# Mutations in a minibinder against a LytTR family protein

The target is a LytTR family DNA-binding domain-containing protein from Eubacteriales.

Target sequence: MVKIAVYDQRTDVVNRILCTLRLRYGYRVAARGFTDLESFREGLLLQWPPDIAVLNIAVDMDACIGTAKKIQEAYGRIPFIFLMDSYCELAKVFQVNTAACLKLPLQPVKMTAAVDHLMNEKKERDREVLLVKNQSGMELIPCEEIWSIGSCRHTVTVYGQKNIWKCYGKLDEMMERLPWYFLRCHQSWIVNMEKLKEVQNSYIEMDSAKRIPVSRNRCKTVRKFTEENFENMLENQEDKRIRICVSESEKAAHE

Starting binder sequence: MSRREIERIALEVSGKRMRRVIRGIEKAKKMLNEEEFDLFLEAAAEMLNDEPAKRAYAEMLAQ

A model of the two together, with the target as the first chain:
Amino acid sequence: MVKIAVYDQRTDVVNRILCTLRLRYGYRVAARGFTDLESFREGLLLQWPPDIAVLNIAVDMDACIGTAKKIQEAYGRIPFIFLMDSYCELAKVFQVNTAACLKLPLQPVKMTAAVDHLMNEKKERDREVLLVKNQSGMELIPCEEIWSIGSCRHTVTVYGQKNIWKCYGKLDEMMERLPWYFLRCHQSWIVNMEKLKEVQNSYIEMDSAKRIPVSRNRCKTVRKFTEENFENMLENQEDKRIRICVSESEKAAHE
Amino acid sequence: MSRREIERIALEVSGKRMRRVIRGIEKAKKMLNEEEFDLFLEAAAEMLNDEPAKRAYAEMLAQ
Repeated sequence: MVKIAVYDQRTDVVNRILCTLRLRYGYRVAARGFTDLESFREGLLLQWPPDIAVLNIAVDMDACIGTAKKIQEAYGRIPFIFLMDSYCELAKVFQVNTAACLKLPLQPVKMTAAVDHLMNEKKERDREVLLVKNQSGMELIPCEEIWSIGSCRHTVTVYGQKNIWKCYGKLDEMMERLPWYFLRCHQSWIVNMEKLKEVQNSYIEMDSAKRIPVSRNRCKTVRKFTEENFENMLENQEDKRIRICVSESEKAAHE
Repeated sequence: MSRREIERIALEVSGKRMRRVIRGIEKAKKMLNEEEFDLFLEAAAEMLNDEPAKRAYAEMLAQ
């Protein structure tokens, strides 16, 4: 069941959106509406974690984006659908995981097209699992629950947010079965690039504050991959430029 | 700049990476006049909102 949270100040608009979602998706969706931004924020953070959030940001875009950032910090990169009066400030919404930007007045078919796409993506993500072998036999670990994978000799430890799985295998073989957003950053480590807080030259910091080493021979590959796919996980661009220059100078001096 | 060229830029910017999208929009704002930039924003939002439309544009522009 996909949980969809809806915010708009206007009760009739919220009710229309809720009706549209319930009629189209039935039991596949649980939808809740909010007409006050603070109630939306607190309701979601305390009681009801959503899978998808729909926000009308036309009245106070900066406050709504600030709320969306707090939700993202609490629950990860859930998709946002924004309702807006015009696209002149379109760039601002890309501070969070924006799936769609729909112009007001809302056309129900555009809403359901965006939700259809997201539900299909979620269905595909739910199929992304890592099959591992342990003492009890075979276990399926949802890739969404994996932060990092570490190895020591013949034992592999899969680290989640709250869970740890110990299993048999080799990181090379696991990389062949993992989704594209997993990266081998070190001889002994694989990281889920969707769970990162920050990428540095010699380590990657997870959003759990855990630091994973980056091996020297993989540093350029990790940087390139991050720049192409996860640019927002890099430090300030000015600071990054300074660090990159220093690191390359130090590397060249050792050679 | 022609509409086809503006749509090509919008297709490139409608990629999936946050800061790349922001930088792409800022670059387009510098390259385009006000009317062209409005067309770019409409196309970029359409491509973001509708994966089938995004693919149709990609196929058309590749011809």

All structures here are computed models of the binder with its target, and every binding outcome is a prediction drawn from them, not a measurement.

1. The mutation E42Y, in the binder's third helix, makes the starting design less likely to bind, by the model. It exchanges a negatively charged side chain for a neutral aromatic one. Neither version can be placed on the target with confidence, so there are no contacts to explain the decline. The starting design remains the best so far.

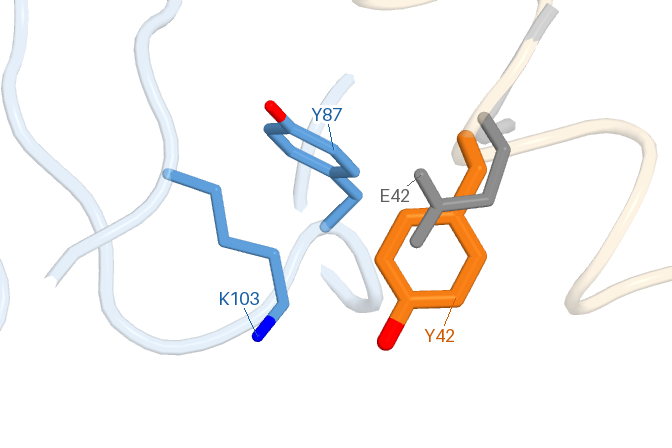
Binder mutation E42Y, with the old side chain in gray, the new one in orange, and target residues Tyr87 and Lys103 in blue. Throughout, dashed lines are the polar contacts of just the one model drawn; the text goes by what most predictions agree on, which may be fewer bonds.

2. With R19S, in the second helix, the predicted chance of binding stays about the same. A long, positive side chain gives way to a short, polar one, and the binder still has no well-defined position on the target. The mutation is not kept.

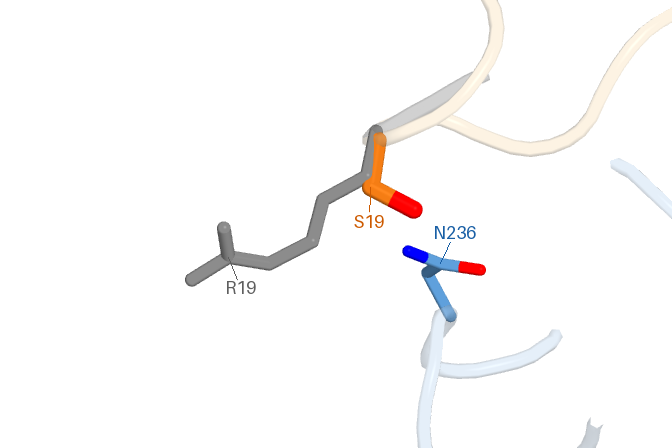
R19S near target Asn236, with the old binder laid onto the new pose.

3. The third-helix mutant N49F is about as likely to bind as the starting design, according to the model. Phenylalanine offers a hydrophobic ring in place of a polar amide, but the docking is uncertain with either residue. The binder retains Asn49.

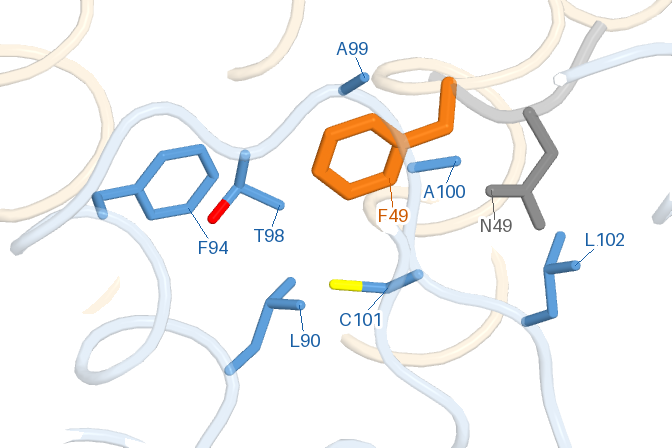
N49F with target residues including Phe94, Ala100 and Cys101.

4. L48W, also in the third helix, makes the binder far more likely to bind, by the model. Where the leucine version had no reliable placement, binder Trp48 now rests against target Phe94 and forms a hydrogen bond to the backbone of target Thr98. Tryptophan has a broad aromatic face and a ring NH that can donate a hydrogen bond, and leucine has neither. That pairing of hydrophobic contact with a directional bond probably helps fix the binder in one orientation. This mutant becomes the best design so far.

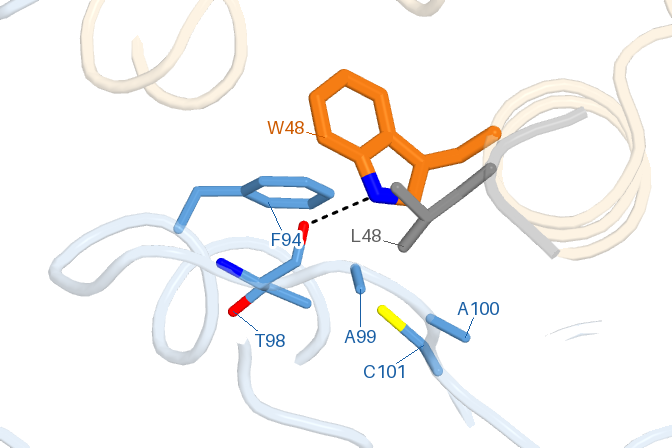
L48W with target Phe94 and the segment from Thr98 to Cys101.

5. Adding R17E to the L48W design leaves it much less likely to bind in the prediction. Binder Arg17, in the loop before the second helix, lies against target Glu228 and Asn229, whereas the glutamate mutant finds no dependable position. Reversing the charge beside an acidic target residue plausibly turns attraction into repulsion. The arginine stays.

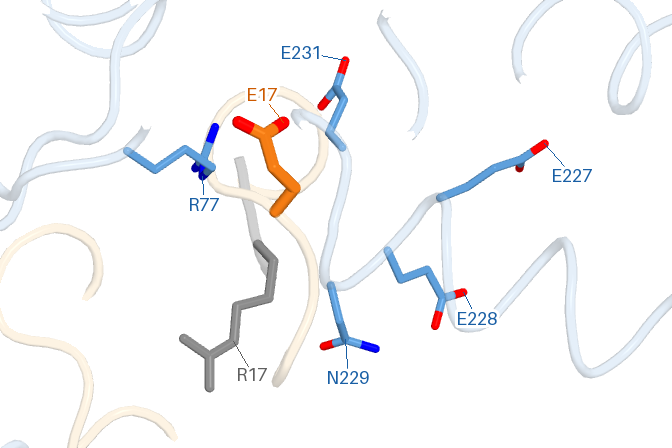
R17E with target residues including Glu227, Glu228, Asn229 and Glu231.

6. The second-helix mutant I22G is more likely to bind than the best design so far, by the model. Binder Ile22 presses against target Ala91 and Phe94, which glycine only grazes. However, the binder shifts on the target, and its Met18 gains a contact with target Thr98. Glycine usually costs a helix some stability, so the gain suggests that removing bulk here allows a better fit elsewhere. I22G is carried forward with L48W.

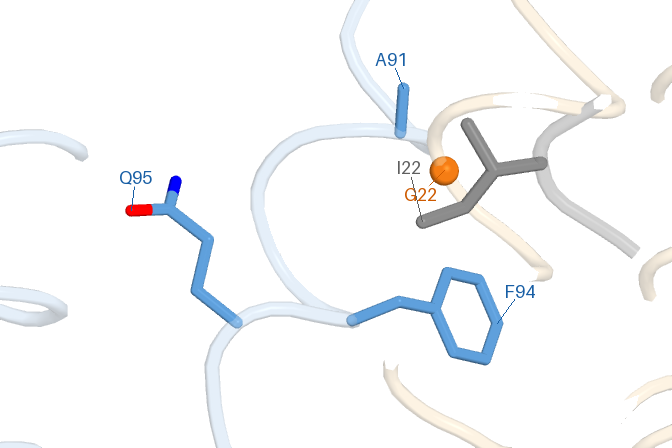
I22G with target Ala91, Phe94 and Gln95.

7. F40H, in the third helix, sharply lowers the modeled likelihood of binding. Binder Phe40 makes no consistent contact with the target, yet histidine in its place leaves the complex poorly defined. Interface contacts do not explain this. One possibility is that the phenyl ring helps hold the binder's own helices together, a job the more polar histidine would do less well. The mutation is dropped.

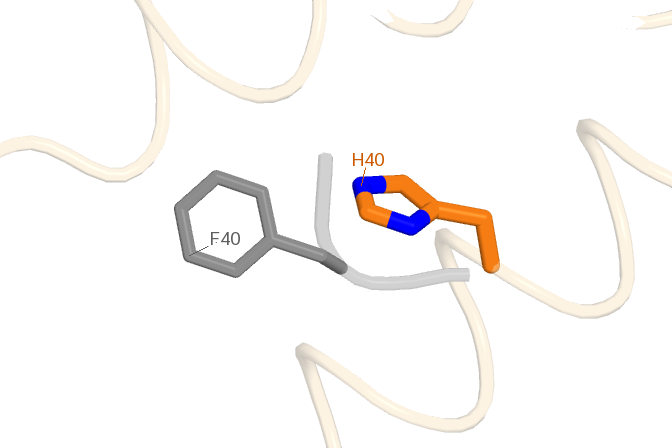
F40H, with the mutant laid onto the earlier design's pose and no target residue close enough to draw.

8. One position along, L41H gives a mutant that the model finds far less likely to bind. Binder Leu41 sits against target Tyr87 and Leu90, and with histidine there the binder can no longer be placed reliably. An aromatic ring and an aliphatic side chain make a natural setting for leucine. Histidine probably suits it poorly because its ring nitrogens are costly to bury without hydrogen-bond partners. Leucine is retained.

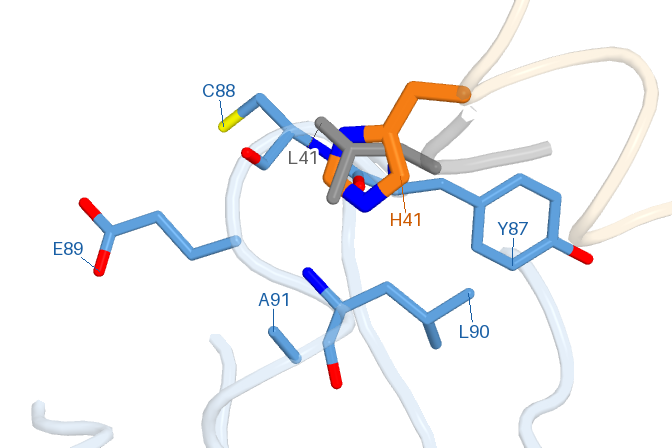
L41H with the target segment from Tyr87 to Ala91.

9. With I25L, in the second helix, binding becomes much less likely, by the model. Binder Ile25 touches target Leu90, Ala91 and Phe94, and leucine reaches the same residues, although the binder shifts. The contact partners alone therefore do not account for the loss. The two side chains are isomers that branch at different carbons, which suggests that this hydrophobic patch is sensitive to shape. The best design so far keeps isoleucine.

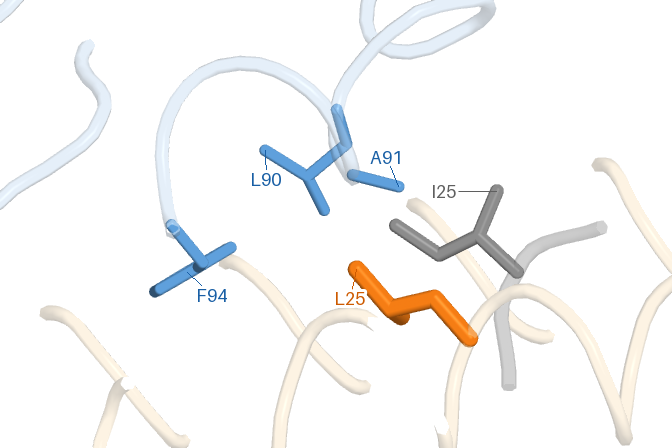
I25L with target Leu90, Ala91 and Phe94.

10. The mutant E42R is predicted to be far less likely to bind. In the best design so far, binder Glu42 lies against target Tyr87 and forms a salt bridge with target Lys103. With arginine, no convincing arrangement of the two proteins emerges. The likely cause is loss of the charge pair, perhaps compounded by bringing a positive group near the lysine. The mutation is set aside.

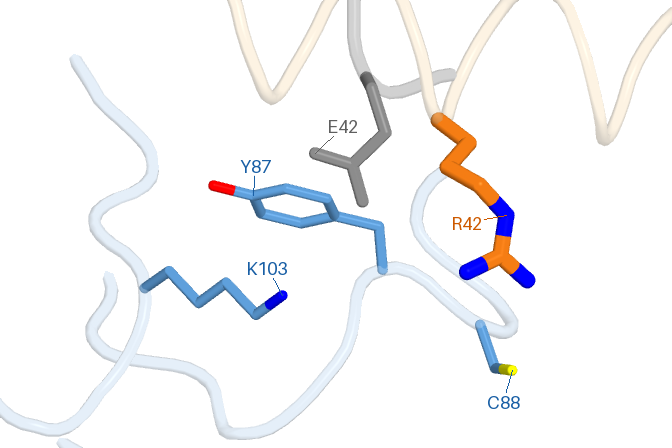
E42R with target Tyr87, Cys88 and Lys103.

11. At the same position, E42I also makes binding far less likely in the model. Isoleucine could in principle lie against target Tyr87, but it cannot pair with target Lys103, and the mutant's placement is uncertain. Since a neutral residue also fares badly, repulsion cannot be the whole explanation at this site. The glutamate's negative charge appears to matter in its own right, and binder Glu42 stays.

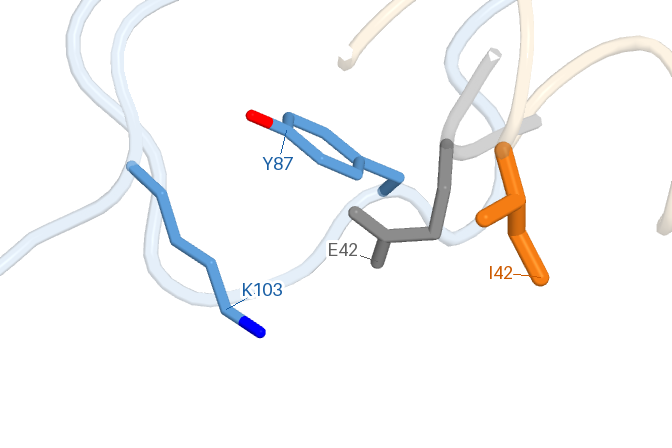
E42I with target Tyr87 and Lys103.

12. The double mutant M18I/L32M is more likely to bind than the best design so far, by the model. In the second helix, binder Ile18 meets target Phe94, Asn97 and Thr98, just as methionine did. Binder position 32 lies in a loop and has no lasting contact with the target as either leucine or methionine. The less flexible isoleucine may fit its patch more snugly, or the loop change may act within the binder, but the contacts do not decide this and neither mutation is tested alone. Both are carried forward, joining I22G and L48W.

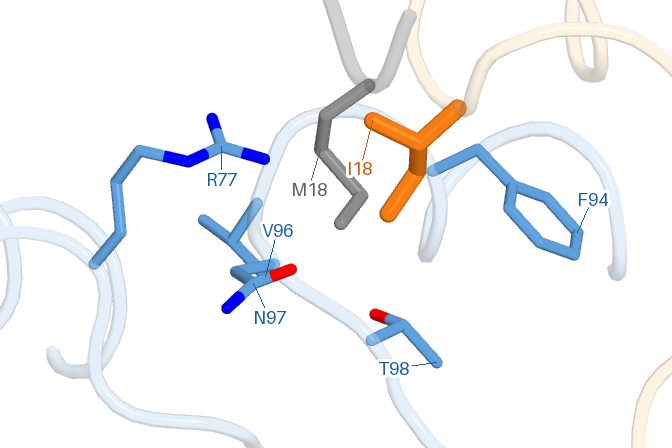
M18I with target residues including Phe94, Asn97 and Thr98.

13. R23K leaves the predicted likelihood of binding essentially unchanged. Neither arginine nor lysine at this second-helix position engages the target consistently, and the exchange preserves the positive charge, so there is probably little for it to disturb. The binder keeps Arg23.

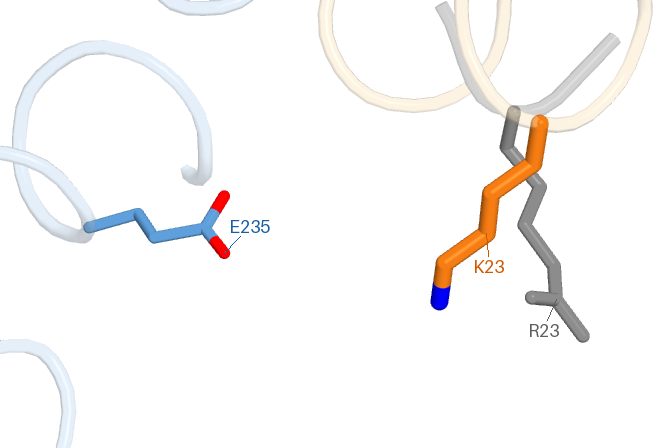
R23K with target Glu235.

14. A helical turn earlier, R20K gives a mutant that the model rates about as likely to bind as the best design so far. Binder Arg20 has no regular partner on the target, and lysine acquires none. The position appears to lie outside the working interface, and the mutation is not adopted.

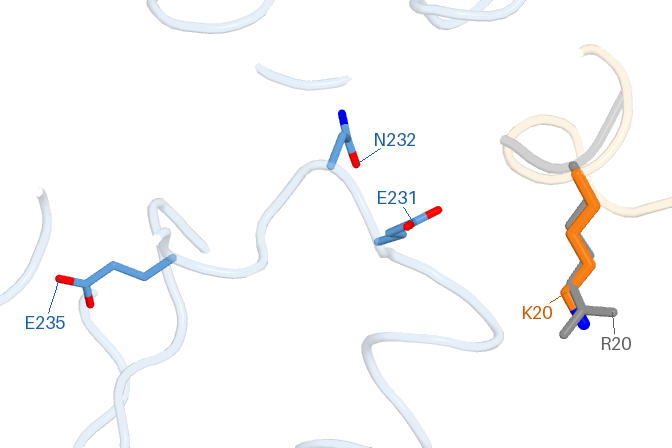
R20K with target Glu231, Asn232 and Glu235.

15. N49F, now made in the best design so far, renders it far less likely to bind, by the model. Binder Asn49 lies against Ala100 and Cys101 in a target strand and hydrogen-bonds to the backbone of that cysteine. The phenylalanine mutant has no settled placement, probably because its ring cannot make this bond and may crowd the strand. The same mutation makes little difference in the starting design, which has no well-defined interface to lose, so the effect of a mutation can depend on its background. Asparagine is retained.

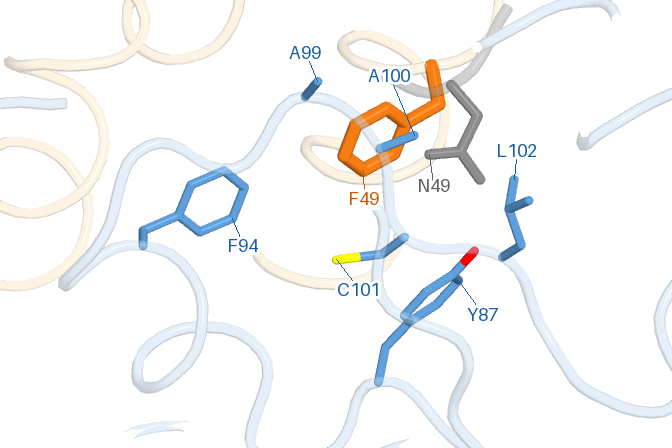
N49F with target residues including Tyr87, Phe94, Ala100 and Cys101.

16. With R20M, the modeled chance of binding holds about level. The binder shifts on the target, but methionine, like arginine, forms no persistent contact from this second-helix site. Taken with R20K, this suggests that binder position 20 needs neither arginine's shape nor its charge. The best design so far is unchanged.

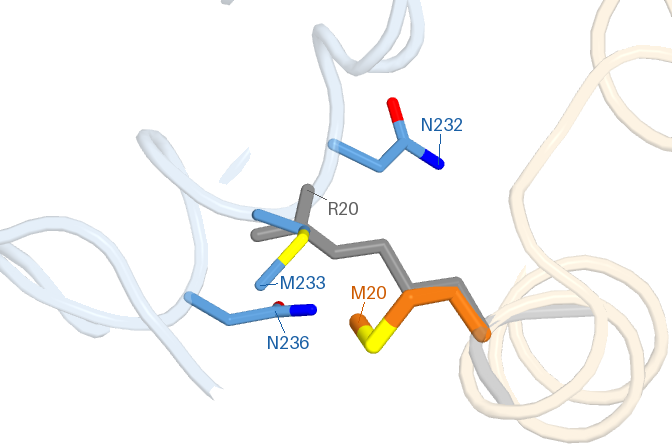
R20M near target Asn232, Met233 and Asn236, with the old binder laid onto the new pose.

17. Together, R17Q/G22R make the design much less likely to bind, according to the model. Beforehand, binder Arg17 hydrogen-bonds to target Asn229, and binder Gly22 just brushes target Ala91 and Phe94. Afterward, the complex cannot be modeled with confidence. Glutamine removes a positive charge near an acidic part of the target, while arginine puts bulk and charge beside a hydrophobic patch. Either explanation agrees with the earlier mutants at these positions, but the loss cannot be assigned to one mutation. Neither is kept.

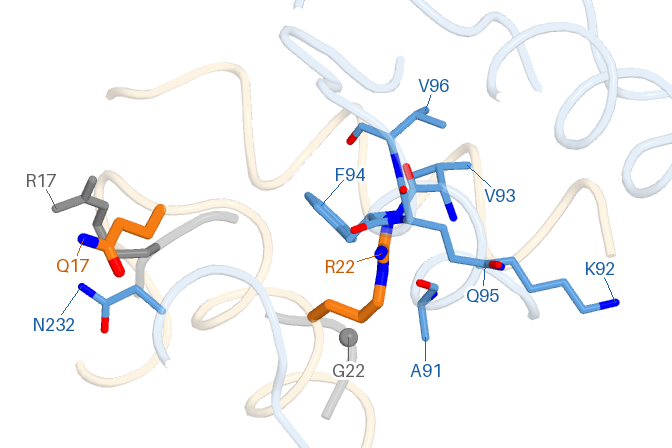
R17Q/G22R laid onto the earlier design's pose, with target residues including Ala91, Phe94 and Asn232.

18. The third-helix mutant E42L is far less likely to bind, by the model. It gives up the glutamate that touches target Tyr87 and pairs with target Lys103, and its position on the target becomes uncertain. Leucine is well suited to helices, so a disrupted helix is an unlikely cause. Tyrosine, arginine, isoleucine and leucine all fare worse than glutamate here, which points to the missing carboxylate as the common factor. The binder keeps Glu42.

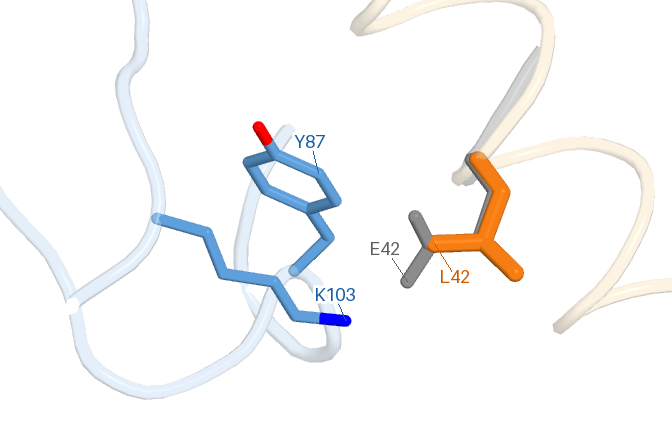
E42L laid onto the earlier design's pose, with target Tyr87 and Lys103.

The best design overall is mutant 12, which differs from the start by M18I/I22G/L32M/L48W. By the model, it is far more likely to bind than the starting design, and its interface is predicted with confidence.

Final binder sequence: MSRREIERIALEVSGKRIRRVGRGIEKAKKMMNEEEFDLFLEAAAEMWNDEPAKRAYAEMLAQ

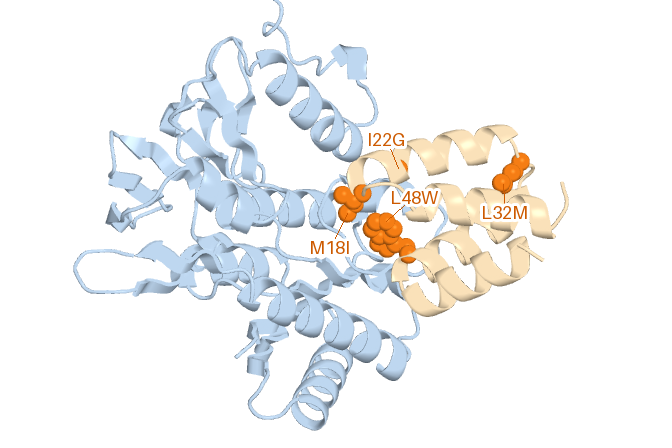
The whole final complex, with the target in pale blue, the binder in pale orange, and side chains that differ from the start as orange spheres.

The predictions favor a binder that covers the target's hydrophobic surface around Tyr87, Leu90, Ala91 and Phe94 with well-fitted nonpolar side chains. Binder Ile18, Val21, Ile25 and Trp48 gather around target Phe94, and the tryptophan, which also bonds to the backbone of target Thr98, brings the largest predicted gain. Binder Leu41 covers target Tyr87 and Leu90, and glycine is preferred to isoleucine at binder position 22. Binder Glu26 and Ala45 touch target Ala91 and Tyr87, respectively, although they, like binder Val21, are not varied here.

Around this patch, the predictions favor specific polar partners: glutamate at binder position 42 for target Lys103, asparagine at position 49 for the backbone of target Cys101, and arginine at position 17 for target Asn229 and its acidic surroundings. They argue against removing the binder's acid at 42, reversing its charge at 17, placing a bulky ring at 49, exchanging isoleucine for leucine at 25, or putting histidine at 40 or 41, even though position 40 has no regular contact with the target. Binder positions 20 and 23 tolerate the substitutions tried, with no predicted gain.